Client: The target is the effector EagT6 from Pseudomonas aeruginosa: MTLYRLHEADLEIPDAWQDQSINIFKLPASGPAREASFVISRDASQGDAPFADYVARQLENAEKQLPGFKLHKRWDINIHGHAAVLLDYQWQREGRDLMLRQVFIERRPAVLITTLTTTPADLPHHEPAWKQAMQTLVPRPTPS

The starting antibody Fv, numbered sequentially along each chain, is: VH: EVTLKESGPALVKPTQTLTLTCTFSGFSFDELFVGVGWIRQPPGKALEWLANIDSYDKKLYNPSLKNRLTISKDTSKNQVVLTMTNMDPVDTATYYCARFALDEPPVWGQGTMVTVSS VL: DIQMTQSPSSLSASVGDRVTITCLASEDISEGLAWYQQKPGKAPKLLIYAADKLDSGVPSRFSGSGSGTDYTLTISSLQPEDFATYYCQQEFTSSGTFGGGTKVEIK

A model of the two together, with the target as the first chain:
């Protein structure tokens, strides 16, 4: 049993349960742009692989699985000493064009992933608020 | 407001090493999604990209000049330094630094003229 | 690294001519491309970003197009003030690589 802390409560969780927590935020409409989503997730599958190989695998998987996938941008960045990669890519869900801006942040025991989901036309209108939020992101040190 | 200013010697002798400093304000390498590049322009000739450095300390060099160039940054001083070895009269040019940033147009410095002559 | 190859290196044209300049990327840059105008003795001025979007205050005779690896700057009716050198730059990565430039001379 391990203490698990939410914003609202603490409870003990069996050690065999895997934490699949996701944080989901809605970005309000901004000018002509519609509502967007900002999601924070975790991926423990990096293992011992170099981060560059992990990111390459994520891109390969997206290209194979996502209809109409097109990579628009790839930036290698540093977030408070953590290697990170920003990817902008487009894909089609049920005939609708989606634009995703993902930032993969290397962190043990899991890669921290932020995902902005919008449309190609709406992305510029959400960028200022997204950038402001991302500028404040400070990864906690990995527990020993 | 983002500003950049190039500094260094106006005159360099052949075979000497040129050291140029880009001092900037309005951003820092503590910020995500930014970088600084160096570009030169010989009188009456095209712009030639030299090197870039970003907030991740990723360094890129023009392949034709790679063995002569070194780029580094000093985050605490808001400076980027370019070193170019074995200067020759053909390296006479105006040298610019520029900031590039995600989702923003580049901002250029005014440039500094470097003459390579005996 | 993404290499940018620009052509022609120079051209001569008369006022009123349609001018076309091309830029080839070594790999797909997904419309992450800017075009600059530079006049002698001055720093470059942004004309086009995101391959086809005019910067504020840029005359509508300038247009950009292209996709993948192939991009084009067009000046629909050359004016005397358009005598300059034009550069492309890829914006796909944070390193931002320039093309070799195209010098446009007025006949």
């Amino acid at each position: 049993m391990t203490l698990y802390r939410l914003h609202e409560a603490d409870l003990e969780i069996p050690d065999a349960w895997q934490d699949q927590s996701i944080n989901i935020f809605k970005l309000p409409a901004s000018g002509p742009a519609r509502e967007a989503s900002f999601v924070i997730s975790r991926d423990a599958s990096q293992g011992d692989a170099p981060f560059a190989d992990y990111v390459a695998r994520q891109l390969e998987n997206a290209e194979k699985q996502l209809p109409g996938f097109k990579l628009h941008k790839r930036w290698d960045i540093n977030i408070h000493g953590h290697a990170a990669v920003l990817l902008d890519y487009q894909w089609q869900r049920e005939g609708r064009d989606l634009m995703l801006r993902q930032v993969f942040i290397e962190r043990r025991p899991a890669v921290l992933i932020t995902t902005l989901t919008t449309t190609p036309a709406d992305l510029p209108h959400h960028e200022p608020a997204w950038k402001q939020a991302m500028q404040t992101l400070v990864p906690r040190p990995t527990p020993s | 407001e983002v500003t950049l200013k190039e500094s260094g010697p106006a005159l360099v002798k052949p075979t000497q090493t040129l050291t140029l400093t880009c001092t900037f304000s309005g951003f820092s390498f503590d910020e995500l999604f930014v970088g600084v590049g160096w570009i030169r322009q010989p009188p009456g000739k095209a712009l030639e990209w030299l090197a870039n450095i970003d907030s991740y300390d990723k360094k890129l060099y023009n392949p034709s000049l790679k063995n002569r160039l070194t780029i580094s940054k000093d985050t605490s001083k808001n400076q980027v330094v370019l070193t170019m070895t074995n200067m020759d009269p053909v390296d006479t040019a105006t040298y610019y630094c520029a900031r590039f940033a995600l989702d923003e147009p580049p901002v250029w410095g005014q440039g500094t003229m470097v003459t390579v002559s005996s | 690294d993404i290499q940018m190859t620009q052509s022609p290196s120079s051209l001569s044209a008369s006022v009123g001519d349609r001018v076309t300049i091309t830029c080839l990327a070594s790999e797909d840059i997904s419309e992450g491309l800017a075009w600059y105008q530079q006049k002698p003795g001055k720093a470059p001025k942004l004309l086009i970003y995101a391959a086809d979007k005019l910067d504020s205050g840029v005359p509508s005779r300038f247009s950009g197009s292209g996709s993948g690896t192939d991009y084009t700057l067009t000046i629909s009716s050359l004016q005397p003030e358009d005598f300059a050198t034009y550069y492309c730059q890829q914006e796909f990565t944070s390193s931002g690589t320039f093309g070799g430039g195209t010098k446009v001379e007025i006949k």

Consultant: Every structure and outcome here is a prediction, with no measured affinity behind it.

Client: What does light-chain E91L do in the first round?

Consultant: The modelled interaction is about unchanged, so the starting design remains our template. The glutamate only grazes target K73 and W75, and leucine just brushes W75, so little direct contact is at stake.

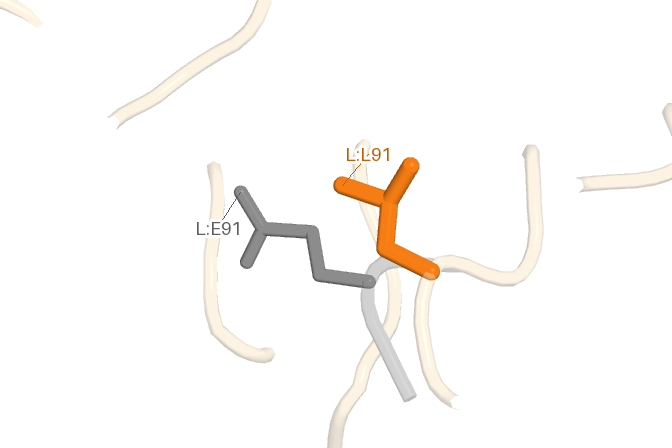
Light-chain E91L, with the old side chain gray and the new orange; target residues, blue in close-ups, are too distant to appear. Only one of the repeated predictions is pictured each time, with dashes for its possible hydrogen bonds; the text goes by what most predictions agree on, which may be fewer bonds.

Client: And heavy-chain Y56W+E104W?

Consultant: The pair is predicted to destabilize the complex. Tryptophan at 56 reaches beyond target N78 to H80 and Q135, but tryptophan at 104 gives up a salt bridge to target K131 and finds no steady partner. That loss may outweigh the added packing.

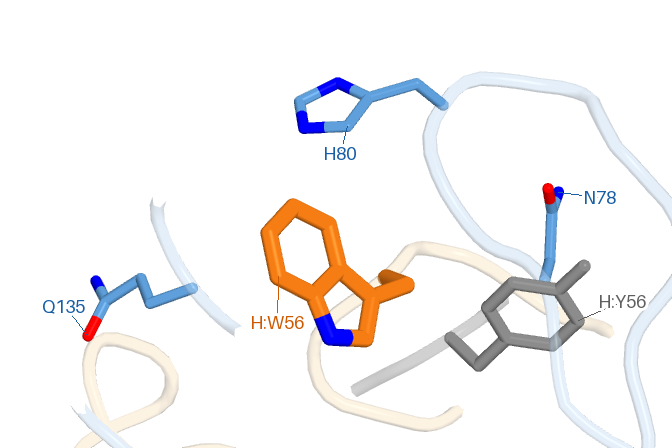
Heavy-chain Y56W beside target N78, H80 and Q135, with the old binder overlaid on the new pose.

Client: What about light-chain S94N?

Consultant: The modelled interaction gets stronger, and this becomes the template. In CDR-L3, asparagine still rests against target W75 and adds a hydrogen bond to the D76 backbone, probably because its amide reaches farther than serine's hydroxyl.

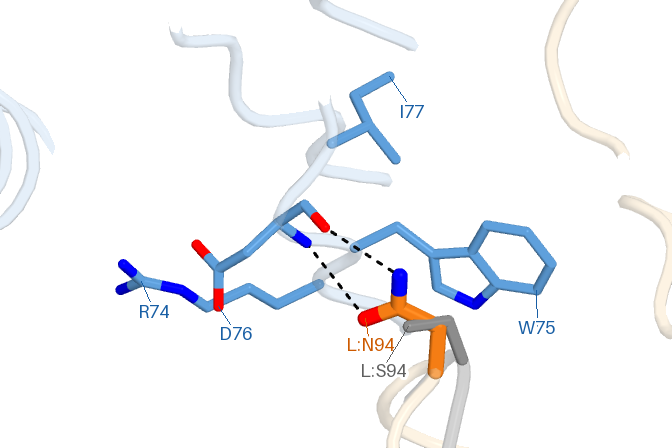
Light-chain S94N with target R74, W75, D76 and I77.

Client: How does heavy-chain A101L + light-chain N94L fare?

Consultant: Predicted binding weakens. Light-chain L94 stays against target W75, but its side chain cannot hydrogen-bond to D76. The heavy-chain leucine merely skims target W75 and K131, apparently offering little compensation.

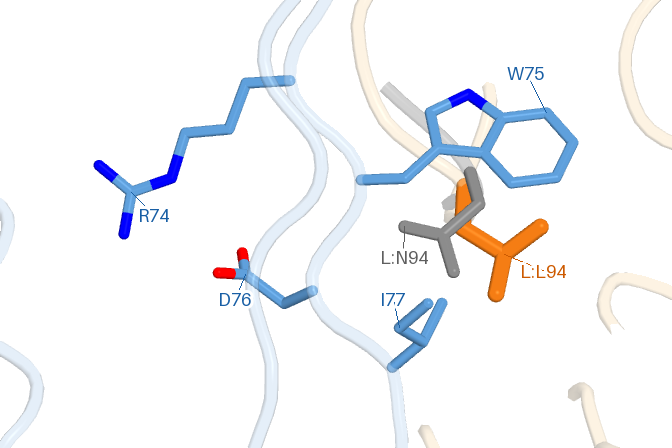
Light-chain N94L near target W75 and D76.

Client: And heavy-chain L102W+D103Q, in CDR-H3?

Consultant: This is predicted to destabilize the complex. Tryptophan trades leucine's packing against target R101 and W130 for R74, L87 and D88. Both new residues hydrogen-bond to target D88, but neutral glutamine forfeits aspartate's salt bridges to K73 and R101. Either substitution could be responsible.

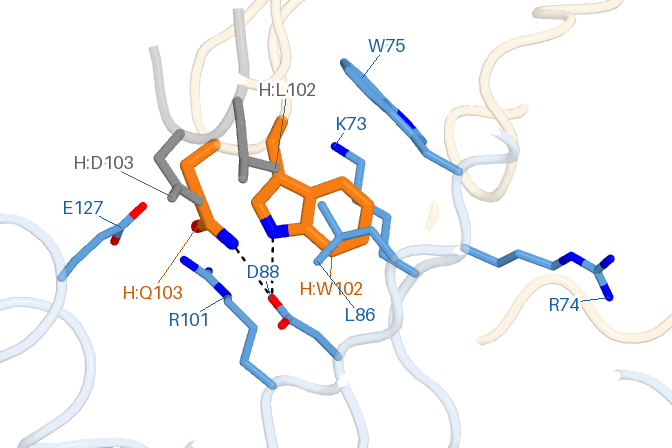
Heavy-chain L102W+D103Q among target K73, W75, D88 and R101.

Client: What comes of heavy-chain P105G + light-chain E31D+N94T?

Consultant: A weaker modelled interaction. Light-chain D31 preserves the salt bridge to target K70, whereas threonine loses asparagine's bond to the target D76 backbone. Heavy-chain position 105 has no lasting contact either way, though glycine might loosen its loop.

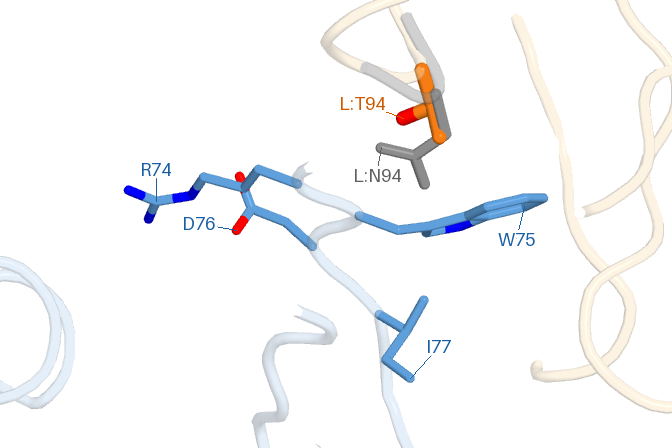
Light-chain N94T beside target W75 and D76.

Client: How about light-chain E91V?

Consultant: The modelled interaction gets weaker. Neither residue holds a target contact in this template, so direct contacts don't explain it. Heavy-chain hydrogen bonds to target Q135 and H80 disappear, suggesting an indirect effect.

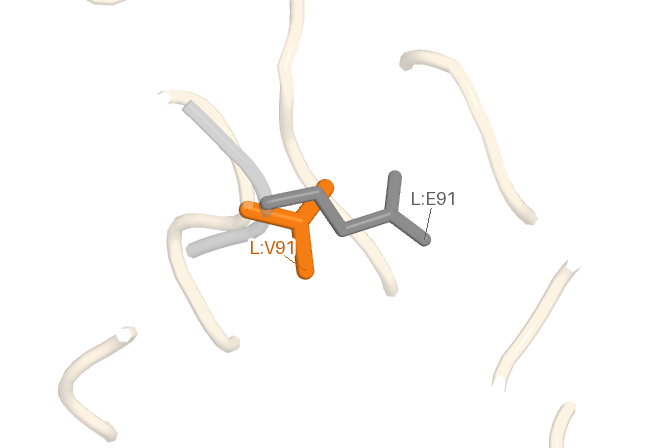
Light-chain E91V, with no target residue near enough to draw.

Client: And heavy-chain S55A + light-chain S30G+E31D?

Consultant: Together they are predicted to stabilize the complex, and all three enter the template. The contacts give no clear reason: CDR-L1 loses its hydrogen bond to target H72 and its salt bridge to K70, while heavy-chain position 55 stays unengaged. Neighbouring heavy-chain Y56 gains a backbone hydrogen bond to target N78, so the smaller residues may let the loops settle differently.

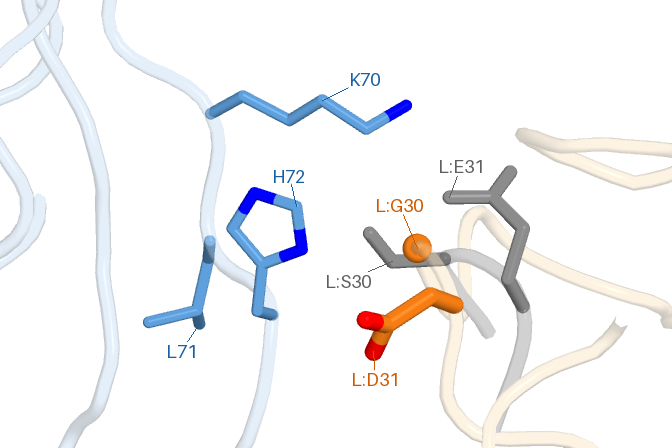
Light-chain S30G+E31D with target K70, L71 and H72.

Client: What does heavy-chain D54Q+L102I + light-chain G30S do?

Consultant: Predicted stability holds roughly level, and the template stays. Glutamine drops aspartate's bond to the target N78 backbone, and isoleucine loses leucine's contacts with target W130 and K131. Serine hydrogen-bonds to target L71 and H72, so gains and losses may cancel.

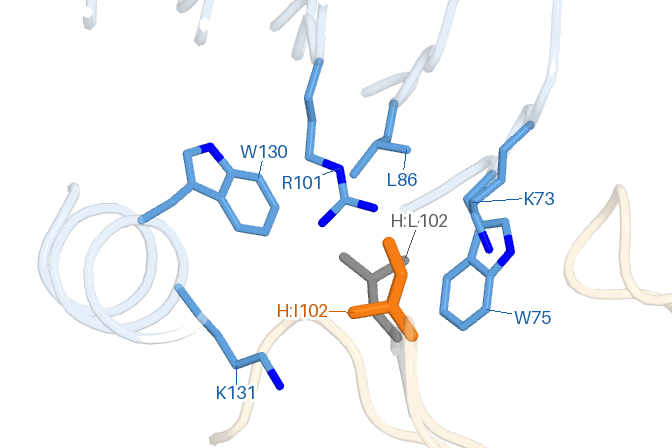
Heavy-chain L102I amid target K73, W75, L86, R101, W130 and K131.

Client: And heavy-chain E104W + light-chain G30N?

Consultant: The modelled interaction gets much weaker. Asparagine hydrogen-bonds to target K70 and H72, which glycine hardly reached, but tryptophan again sacrifices glutamate's salt bridge to target K131. Both rounds containing heavy-chain E104W suffer, which implicates it without isolating it.

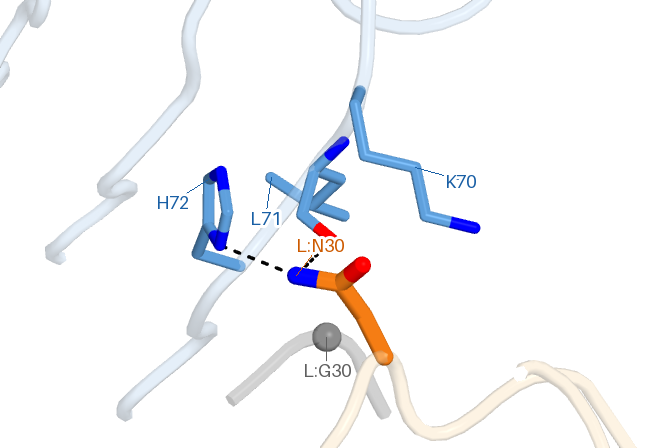
Light-chain G30N beside target K70, L71 and H72.

Client: What about heavy-chain E31T+D54Q?

Consultant: This pair is predicted to stabilize the complex and joins the template. The longer glutamine shifts a CDR-H2 hydrogen bond from the backbone of target N78 to that of D76, while threonine, like glutamate, only brushes target Q135. Heavy-chain D103 also gains a salt bridge to target K131. Removing negative charge near target D76 may help, but neither substitution is tested alone.

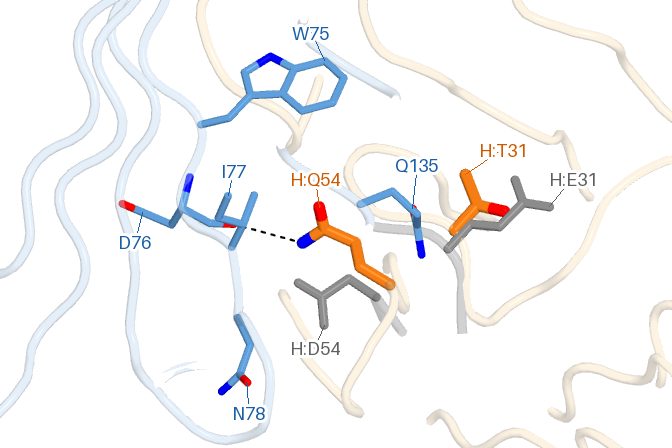
Heavy-chain E31T+D54Q with target D76, N78 and Q135.

Client: How does heavy-chain L102W+D103E + light-chain D31L compare?

Consultant: It weakens the modelled interaction. Glutamate keeps the salt bridges to target R101 and K131, but tryptophan leaves target W130 and K131 for contacts around D88. The light-chain leucine loses a backbone hydrogen bond to target H72. With the charge retained this time, tryptophan's bulk is a plausible culprit.

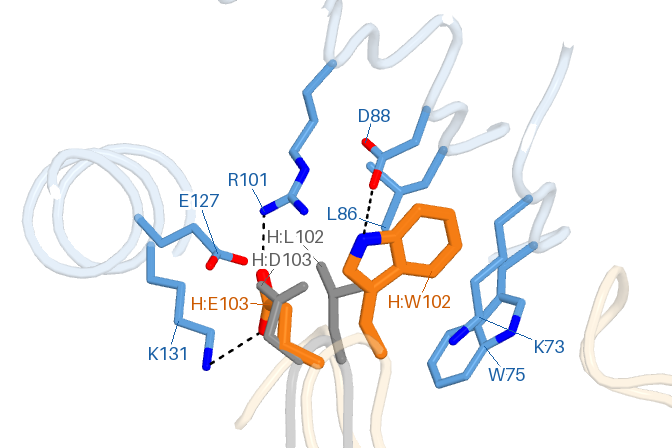
Heavy-chain L102W+D103E among target W75, D88, R101 and K131.

Client: And heavy-chain Y56K + light-chain F92Y?

Consultant: They are predicted to destabilize the complex greatly. Lysine still meets target N78 but loses the aromatic ring's packing against I79 and H80, along with the H80 hydrogen bond. The light-chain tyrosine keeps the backbone pairing with target R74 yet loses contact with H72. Both may contribute.

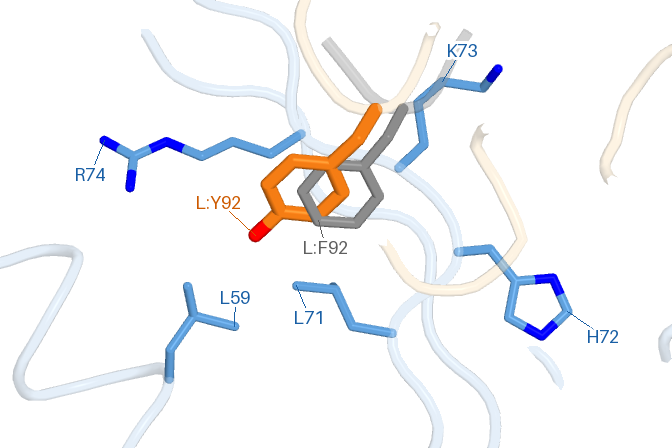
Light-chain F92Y with target L59, L71, H72, K73 and R74.

Client: What happens with light-chain G30S+S95R?

Consultant: The prediction hardly moves, so neither is kept. Serine adds hydrogen bonds to target L71 and H72, perhaps offset by light-chain D31 letting go of H72. Position 95 has no steady partner before or after.

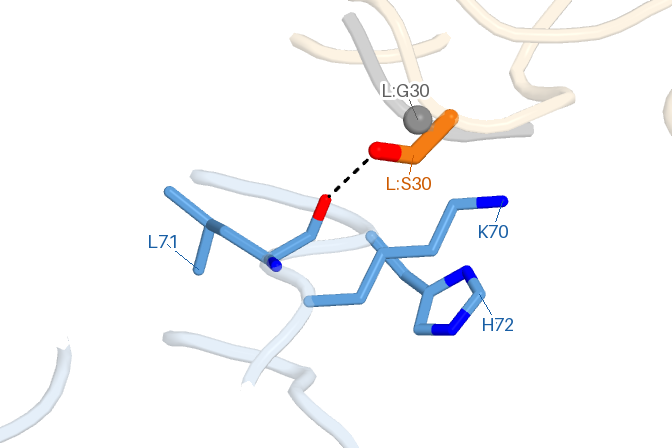
Light-chain G30S near target K70, L71 and H72.

Client: And heavy-chain K58L + light-chain G30N?

Consultant: The modelled interaction gets weaker. Leucine retains lysine's packing against target D76 and I77 but misses N78. Asparagine again bonds to target K70 and H72, while elsewhere heavy-chain E104 loses its salt bridge to target K131, possibly the greater cost.

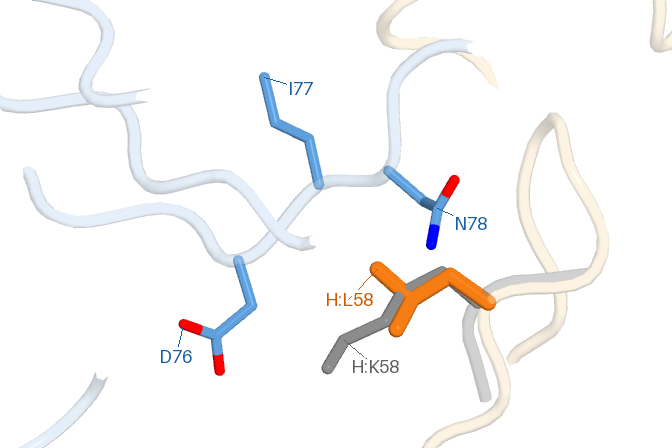
Heavy-chain K58L beside target D76, I77 and N78.

Client: Which design ranks highest overall?

Consultant: The one carrying heavy-chain E31T+D54Q+S55A and light-chain S30G+E31D+S94N, whose modelled interaction is far stronger than the starting design's: VH: EVTLKESGPALVKPTQTLTLTCTFSGFSFDTLFVGVGWIRQPPGKALEWLANIQAYDKKLYNPSLKNRLTISKDTSKNQVVLTMTNMDPVDTATYYCARFALDEPPVWGQGTMVTVSS VL: DIQMTQSPSSLSASVGDRVTITCLASEDIGDGLAWYQQKPGKAPKLLIYAADKLDSGVPSRFSGSGSGTDYTLTISSLQPEDFATYYCQQEFTNSGTFGGGTKVEIK

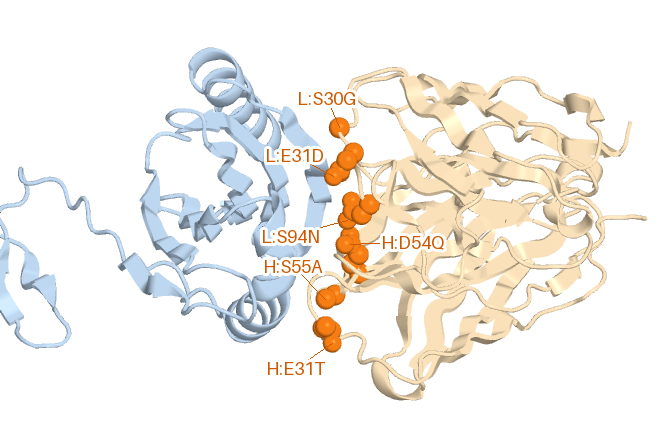
The final complex, target pale blue and binder pale orange, with side chains that differ from the start as orange spheres.

Client: So what does this target want from a binder?

Consultant: The predictions favor hydrophobic packing across its strands and helix: heavy-chain L32 against target I79, heavy-chain F33 against target I77, L86, W130 and M134, and heavy-chain F100 and L102 against target W75. Aromatic heavy-chain Y56 and light-chain F92 cover target N78 to H80 and L71 to R74, respectively.

They also favor amides at light-chain 94 and, less certainly, heavy-chain 54 to bond with the target D76 backbone, plus acids at heavy-chain 103 and 104 facing target R101 and K131.

They argue against valine at light-chain 91 and, from combined substitutions only, against tryptophan at heavy-chain 102 or 104, lysine at heavy-chain 56, tyrosine at light-chain 92 and asparagine at light-chain 30. Extra contacts appear to be a poor trade when they cost existing packing or salt bridges.